The surface this binder covered was mostly loop, with a short helix and a piece of strand running through it, and it mixed exposed hydrophobic side chains with charged ones. It belonged to a DUF5067 domain-containing protein from Lachnospiraceae, possibly just one domain of that protein. Every structure and binding effect described here was computed, and none was measured.

The target sequence: MPELESAIARSLNETCEFTKDGQSLYTVTITGVSFTDRRAVVDTEEPEKILLVTYTYQSLTDDPVLVDDMSFRCIINDTEVAPPYYLTDQVMPELSVRDQPVTAELAYNVPANTEKAALYLTNTSNPEGDSFLVTASSIQ

The starting design, a 76-residue minibinder: RRLSEEELEELLEELLKQFGSPDPYVQYIFVHAKARRYLSRELGYSEDEVREVTSEVMLIFALRRYRERLRRRRRR

The two are predicted to dock like this:
């Protein structure tokens, strides 16, 4: 994925600040990456493993923001994009108004042998702008 | 991206009518999955276009939920 070469590298708990035309718009911080035994709302094929991602975000302007899974791509083993998975009790994103942090969850269906994962973050309203690649040093 | 705000609201309404769950979590999953499928398969949108338009639909959904919470607080 050539898009990854331009992404700014980040670690867990490191803030990703999205800007446009020199103005800070909102921040996203990935706070956790782990495996979970939690499962889907409806029966689907049994997944090999489920990767759980926890993040927080907030608007820095008077324009509210929503950061949902469309802003993320989960990269497994440096090349493979994992499909999204929706948990029964997943904390769904809510609207963030100015300076109001929101915490939410994402989940991905990943191979049983997954050792490494990274989250590629974009602003869906400005996909040519800032992008970040957030790597977890280890998956809990 | 070619959809106006009015067209996005119409898309959201159509998706919600197709799935009658009162649970906002189930509504979120349904709207999200249906928007992606519709935009990619029926309208032929690119991956980036699907992500952009779906995010806009979901923003409208989130705004409605926020306004509903504000109305509930004011009535109390």

The binder met the target with its second and third helices. Each round of mutation was compared with the parent sequence, meaning the best design up to that point.

With glutamate in place of Asp48, the first round's binder was predicted to hold the target far less firmly. Asp48, on the third helix, had formed a salt bridge with the target's Arg73, and the variant had no reliable placement. Glutamate keeps the charge but adds a carbon, so side-chain length may have mattered.

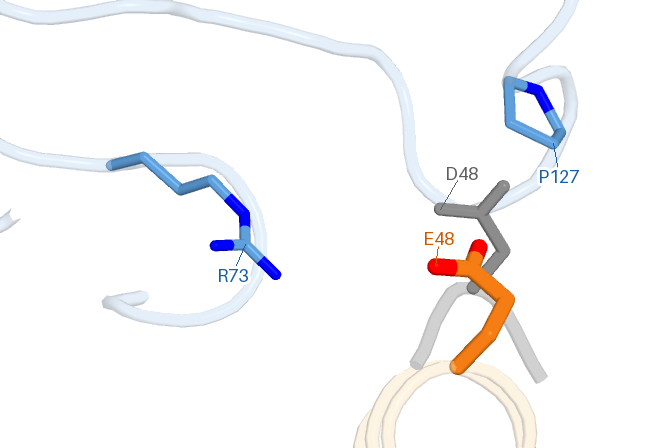
Glutamate in place of Asp48 near the target's Arg73 and Pro127, with the old side chain gray, the new one orange and target residues blue. Throughout, dashed lines are the polar contacts of just the one model drawn; the text counts only contacts that most of the models share.

The variant with asparagine in place of Arg51 was modelled as a much weaker binder than the parent sequence. From the third helix, Arg51 had hydrogen-bonded to the target's backbone at Met70 and Phe72, and lain against Met70 and Arg73 despite the latter's like charge. Asparagine was probably too short to do the same, and no convincing complex emerged.

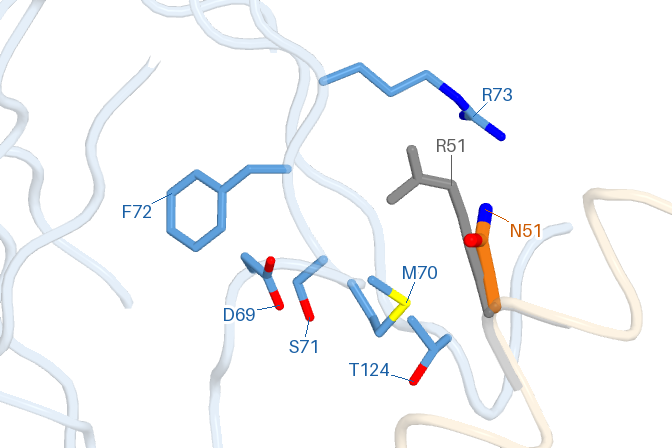
Asparagine in place of Arg51, laid onto the earlier pose, near the target's Met70, Phe72 and Arg73.

Introducing histidine in place of Tyr25, glutamine in place of Leu59 and tyrosine in place of Arg65 sharply lowered predicted affinity. Tyr25, on the second helix, had hydrogen-bonded to the backbone of the target's Leu87 and rested against Leu87, Thr88, Gln90 and Met92. On the third helix, Leu59 had only grazed the target, while Arg65 had paired with its Glu94. The variant's position was uncertain, and no single mutation could be blamed.

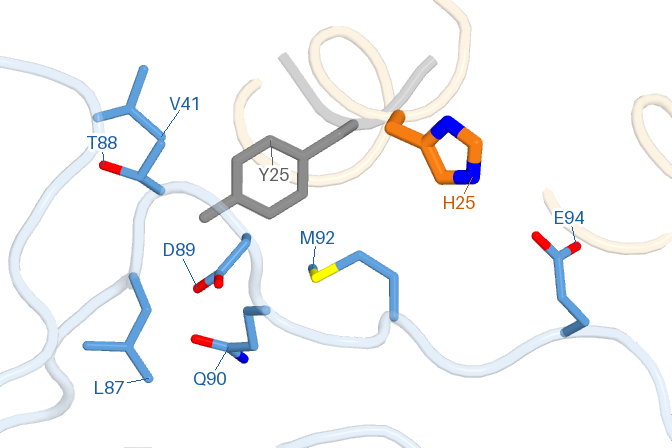
Histidine in place of Tyr25, laid onto the earlier pose, near the target's Leu87, Thr88, Gln90 and Met92.

Next came phenylalanine in place of Glu47, arginine in place of Met58 and isoleucine in place of Arg65, all on the third helix. Against the parent sequence, predicted binding was far weaker. Glu47 had brushed the target's Arg73, and Met58 its Leu66 and Asp68. Isoleucine could not replace Arg65's salt bridge, a plausible cost, but three mutations and no dependable structure left the cause open.

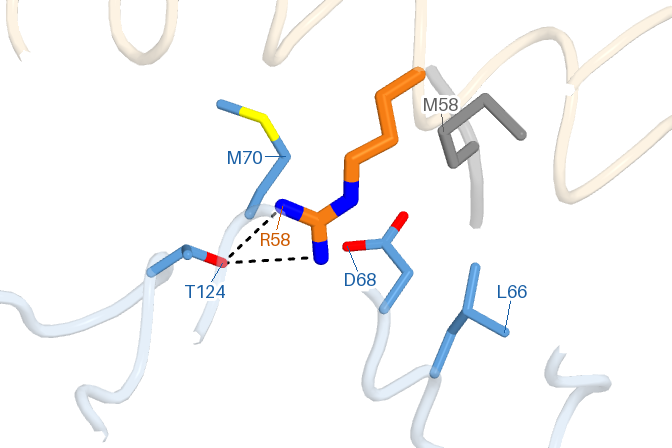
Arginine in place of Met58, near the target's Leu66, Asp68 and Met70.

With alanine in place of Tyr66, the binder's computed hold on the target was much looser. The ring, late in the third helix, had covered the target's Leu95 and Val97. A methyl group buries little of such a hydrophobic patch, which may be why the variant found no settled position.

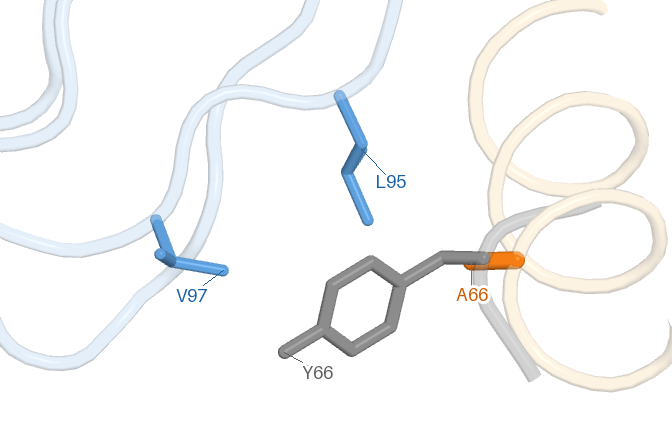
Alanine in place of Tyr66, beside the target's Leu95 and Val97.

The variant with tryptophan in place of Tyr25 was predicted to be a far stronger binder. Tryptophan kept the hydrogen bond to the target's Leu87 backbone and the contacts with Gln90 and Met92, while trading packing against Leu87 and Thr88 for Tyr86. Elsewhere, the binder's Arg65 gained contact with Met92, and its His32 lost a hydrogen bond to Tyr86. The broader ring probably filled this site better while still offering a hydrogen-bond donor. This became the parent sequence.

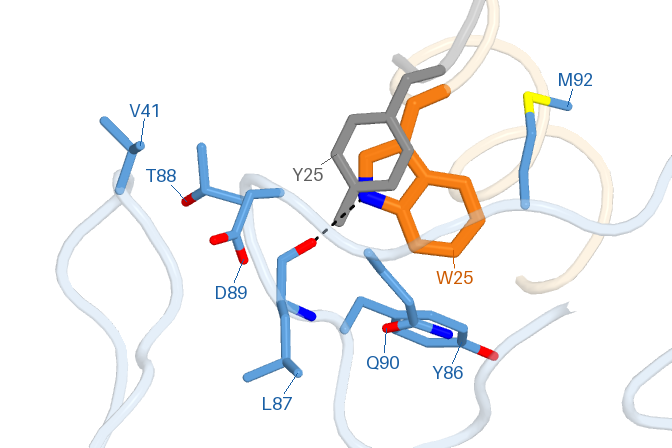
Tryptophan in place of Tyr25, among the target's Tyr86, Leu87, Gln90 and Met92.

Introducing aspartate in place of Glu47 left predicted affinity about the same. In the new parent sequence, Glu47 formed a salt bridge with the target's Arg73, and so did aspartate. Either length seemed to serve here, and glutamate stayed.

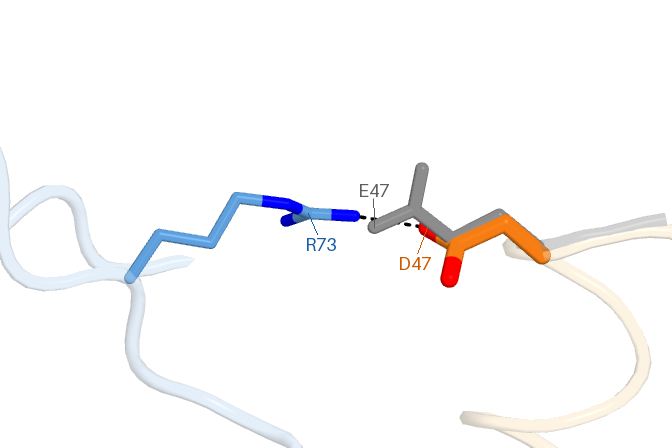
Aspartate in place of Glu47, beside the target's Arg73.

Glutamate in place of Arg51, compared with the parent sequence, came out weaker in the prediction. An acid near the target's Arg73 might look attractive, but glutamate only touched Met70 and could not donate arginine's hydrogen bonds to the backbone. The binder's Glu47 and Asp48 also lost their salt bridges to Arg73, and its Arg36 lost contact with Met70. Arginine's long reach and backbone bonds apparently outweighed any repulsion.

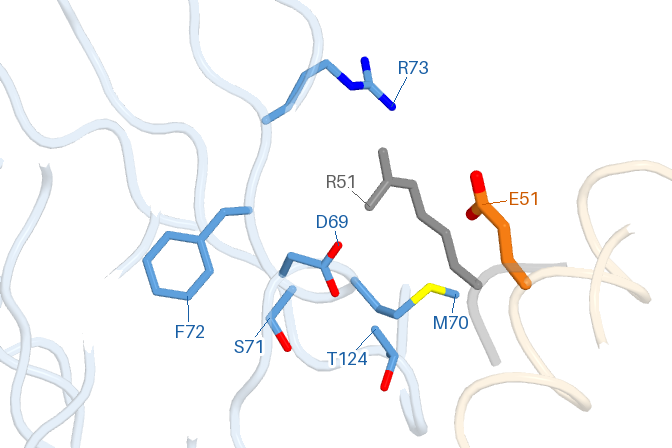
Glutamate in place of Arg51, near the target's Met70, Phe72 and Arg73.

With alanine in place of Pro24, lysine in place of Arg37 and valine in place of Thr54, the binder was expected to grip far less firmly. On the second helix, Pro24 had skimmed the target's Met92 and Arg37 had made no lasting contact. Thr54, on the third, had leaned on Met70. The variant could not be placed with confidence, and these modest contacts did not explain why.

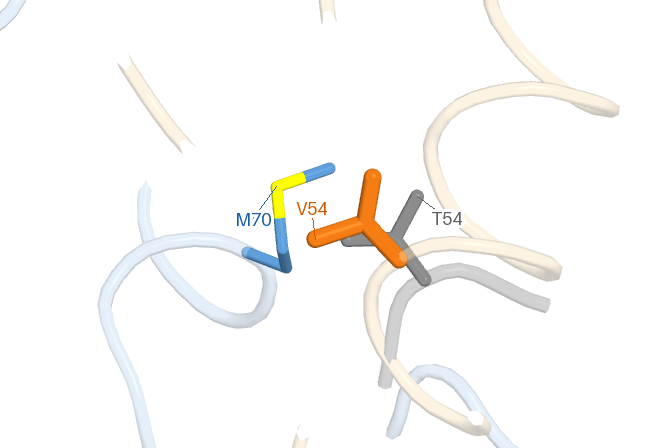
Valine in place of Thr54, beside the target's Met70.

The variant carrying only valine in place of Pro24 was computed to be a much weaker binder, with no trustworthy complex. Proline's light touch on the target's Met92 seemed too small to account for that. Its rigid ring may have shaped the start of the second helix, next to Trp25, which would fit the preceding round too.

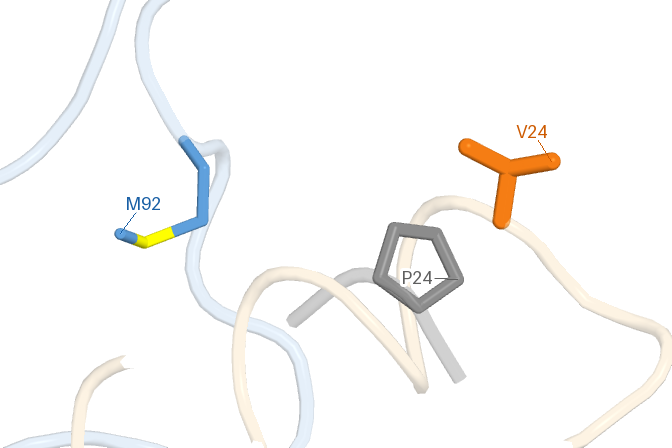
Valine in place of Pro24, beside the target's Met92.

Introducing arginine in place of Glu52 raised predicted affinity. Glutamate, on the third helix, had touched the target's Thr124. Arginine reached both Thr124 and Ser125, although the binder's Leu63 lost contact with Leu95. No new salt bridge appeared, so the gain may have come from longer reach or a better charge match with this acidic target. The mutation was carried forward.

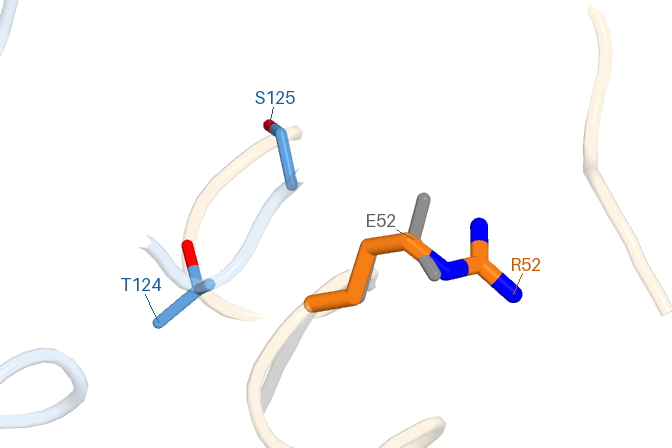
Arginine in place of Glu52, beside the target's Thr124 and Ser125.

Glutamate in place of Ile29, isoleucine in place of Arg51 and isoleucine in place of Tyr66 were then tried together, and modelled binding was far weaker than the parent's. The mutations put a charge where the second helix had met the target's Tyr86, removed Arg51's backbone bonds, and shrank the cover over Leu95 and Val97. Any of these could have contributed, and the binding arrangement was left unresolved.

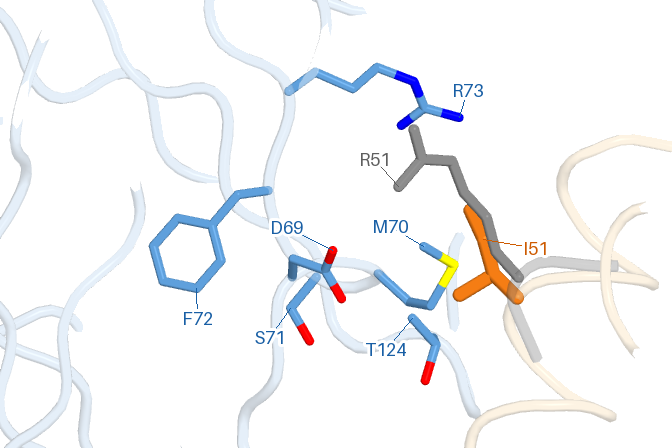
Isoleucine in place of Arg51, laid onto the earlier pose, near the target's Met70, Phe72 and Arg73.

With valine in place of Ile29, the binder was predicted to hold on about as firmly. Both side chains sat against the target's Tyr86, suggesting that the slightly smaller hydrophobic group was enough. The parent sequence kept isoleucine.

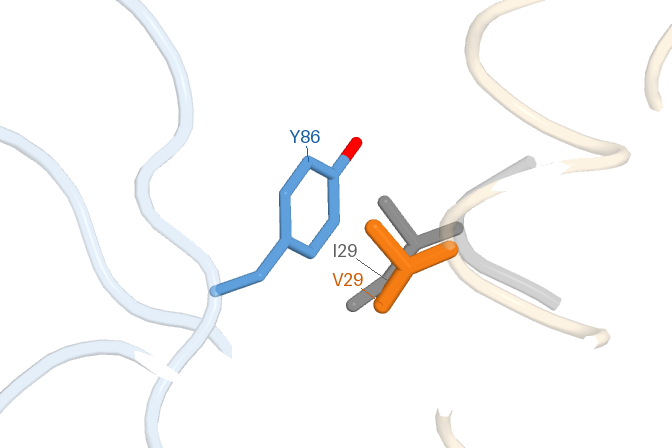
Valine in place of Ile29, beside the target's Tyr86.

The variant with alanine in place of Glu6 was a roughly equivalent binder in the model. This position lay on the first helix, and neither residue made steady contact with the target. The mutation was not kept.

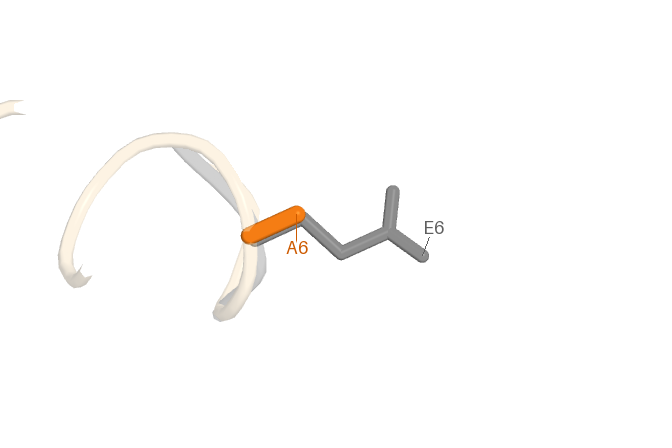
Alanine in place of Glu6, with no target residue close enough to draw.

Introducing threonine in place of Leu16, arginine in place of Lys17 and valine in place of Thr54 increased computed affinity. The first two positions, on the first helix, stayed clear of the target. Valine met the target's Met70 as threonine had, with a methyl replacing the hydroxyl, which could suit a greasy neighbor. The binder's Pro24 also settled against Met92, and its Tyr28 gained a hydrogen bond to Asp68. Valine had appeared in an unsuccessful combination earlier and was never tested alone, so credit belonged to the set. All three entered the parent sequence.

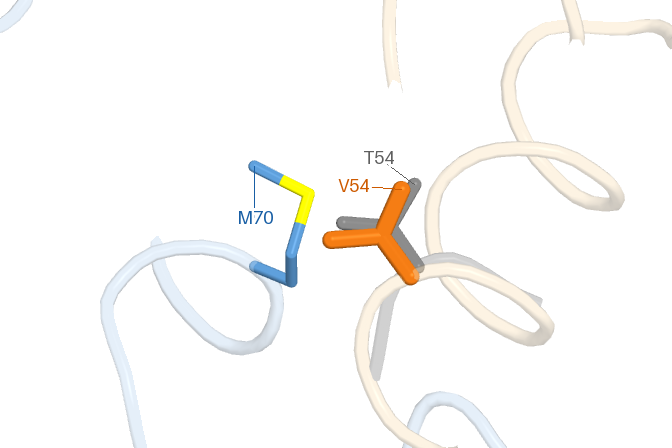
Valine in place of Thr54, against the target's Met70.

Valine in place of Ile29, tyrosine in place of Phe30 and leucine in place of Met58, set against that parent, gave weaker predicted binding. Val29 still met the target's Tyr86, Tyr30 stayed off the interface like phenylalanine, and Leu58 pressed against Asp68, which methionine had only brushed. The binder's Ser55 gained a hydrogen bond to Asp68 and its His32 gained packing against Asp69. However, Tyr28 lost its bond to Asp68, Glu47 its bridge to Arg73, and Leu59 its contact with the target's Val65. Val29 alone had been neutral in an earlier parent, so suspicion fell on the other two mutations, which were not separated.

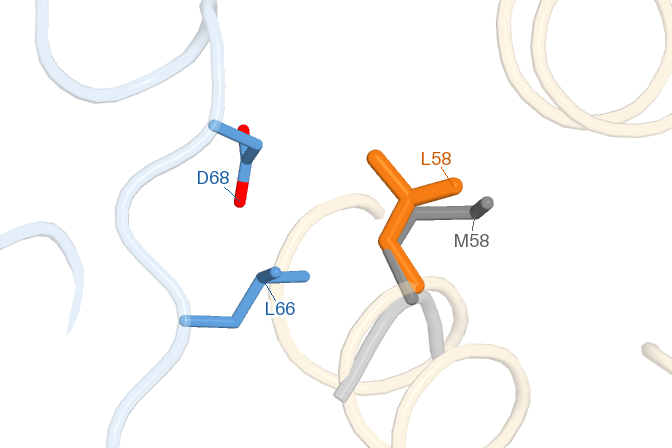
Leucine in place of Met58, beside the target's Leu66 and Asp68.

The best design overall therefore carried Thr16, Arg17, Trp25, Arg52 and Val54. It was predicted to bind far better than the starting design, with a confidently modelled interface.

The final sequence: RRLSEEELEELLEELTRQFGSPDPWVQYIFVHAKARRYLSRELGYSEDEVRRVVSEVMLIFALRRYRERLRRRRRR

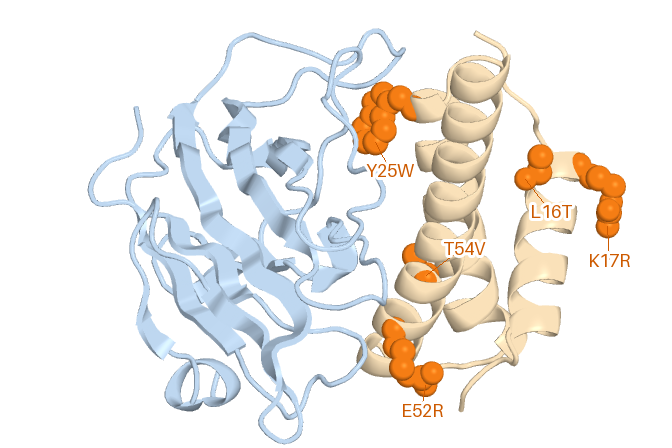
The final complex, with the target pale blue, the binder pale orange and side chains that differ from the start as orange spheres.

On the binder's second helix, the predictions favored proline at 24 and a large, hydrogen-bonding aromatic at 25, with tryptophan spanning the target's Tyr86, Gln90 and Met92. Either isoleucine or valine served at 29. Tyr28 and His32 supplied hydrogen bonds to the target's Asp68 and Asp69, though neither was varied.

On the third helix, the predictions favored arginine at 51 for the target's backbone at Met70 and Phe72, either acid at 47 and aspartate at 48 for Arg73, and arginine at 52 beside Thr124 and Ser125. Tyr66 covered the target's Leu95 and Val97, while Arg65 and Arg69 paired with its Glu94, although their separate contributions were not tested. The changes to avoid, by these predictions, were replacing Pro24, lengthening Asp48, swapping Arg51 for a shorter or acidic residue, and stripping the ring from Tyr66.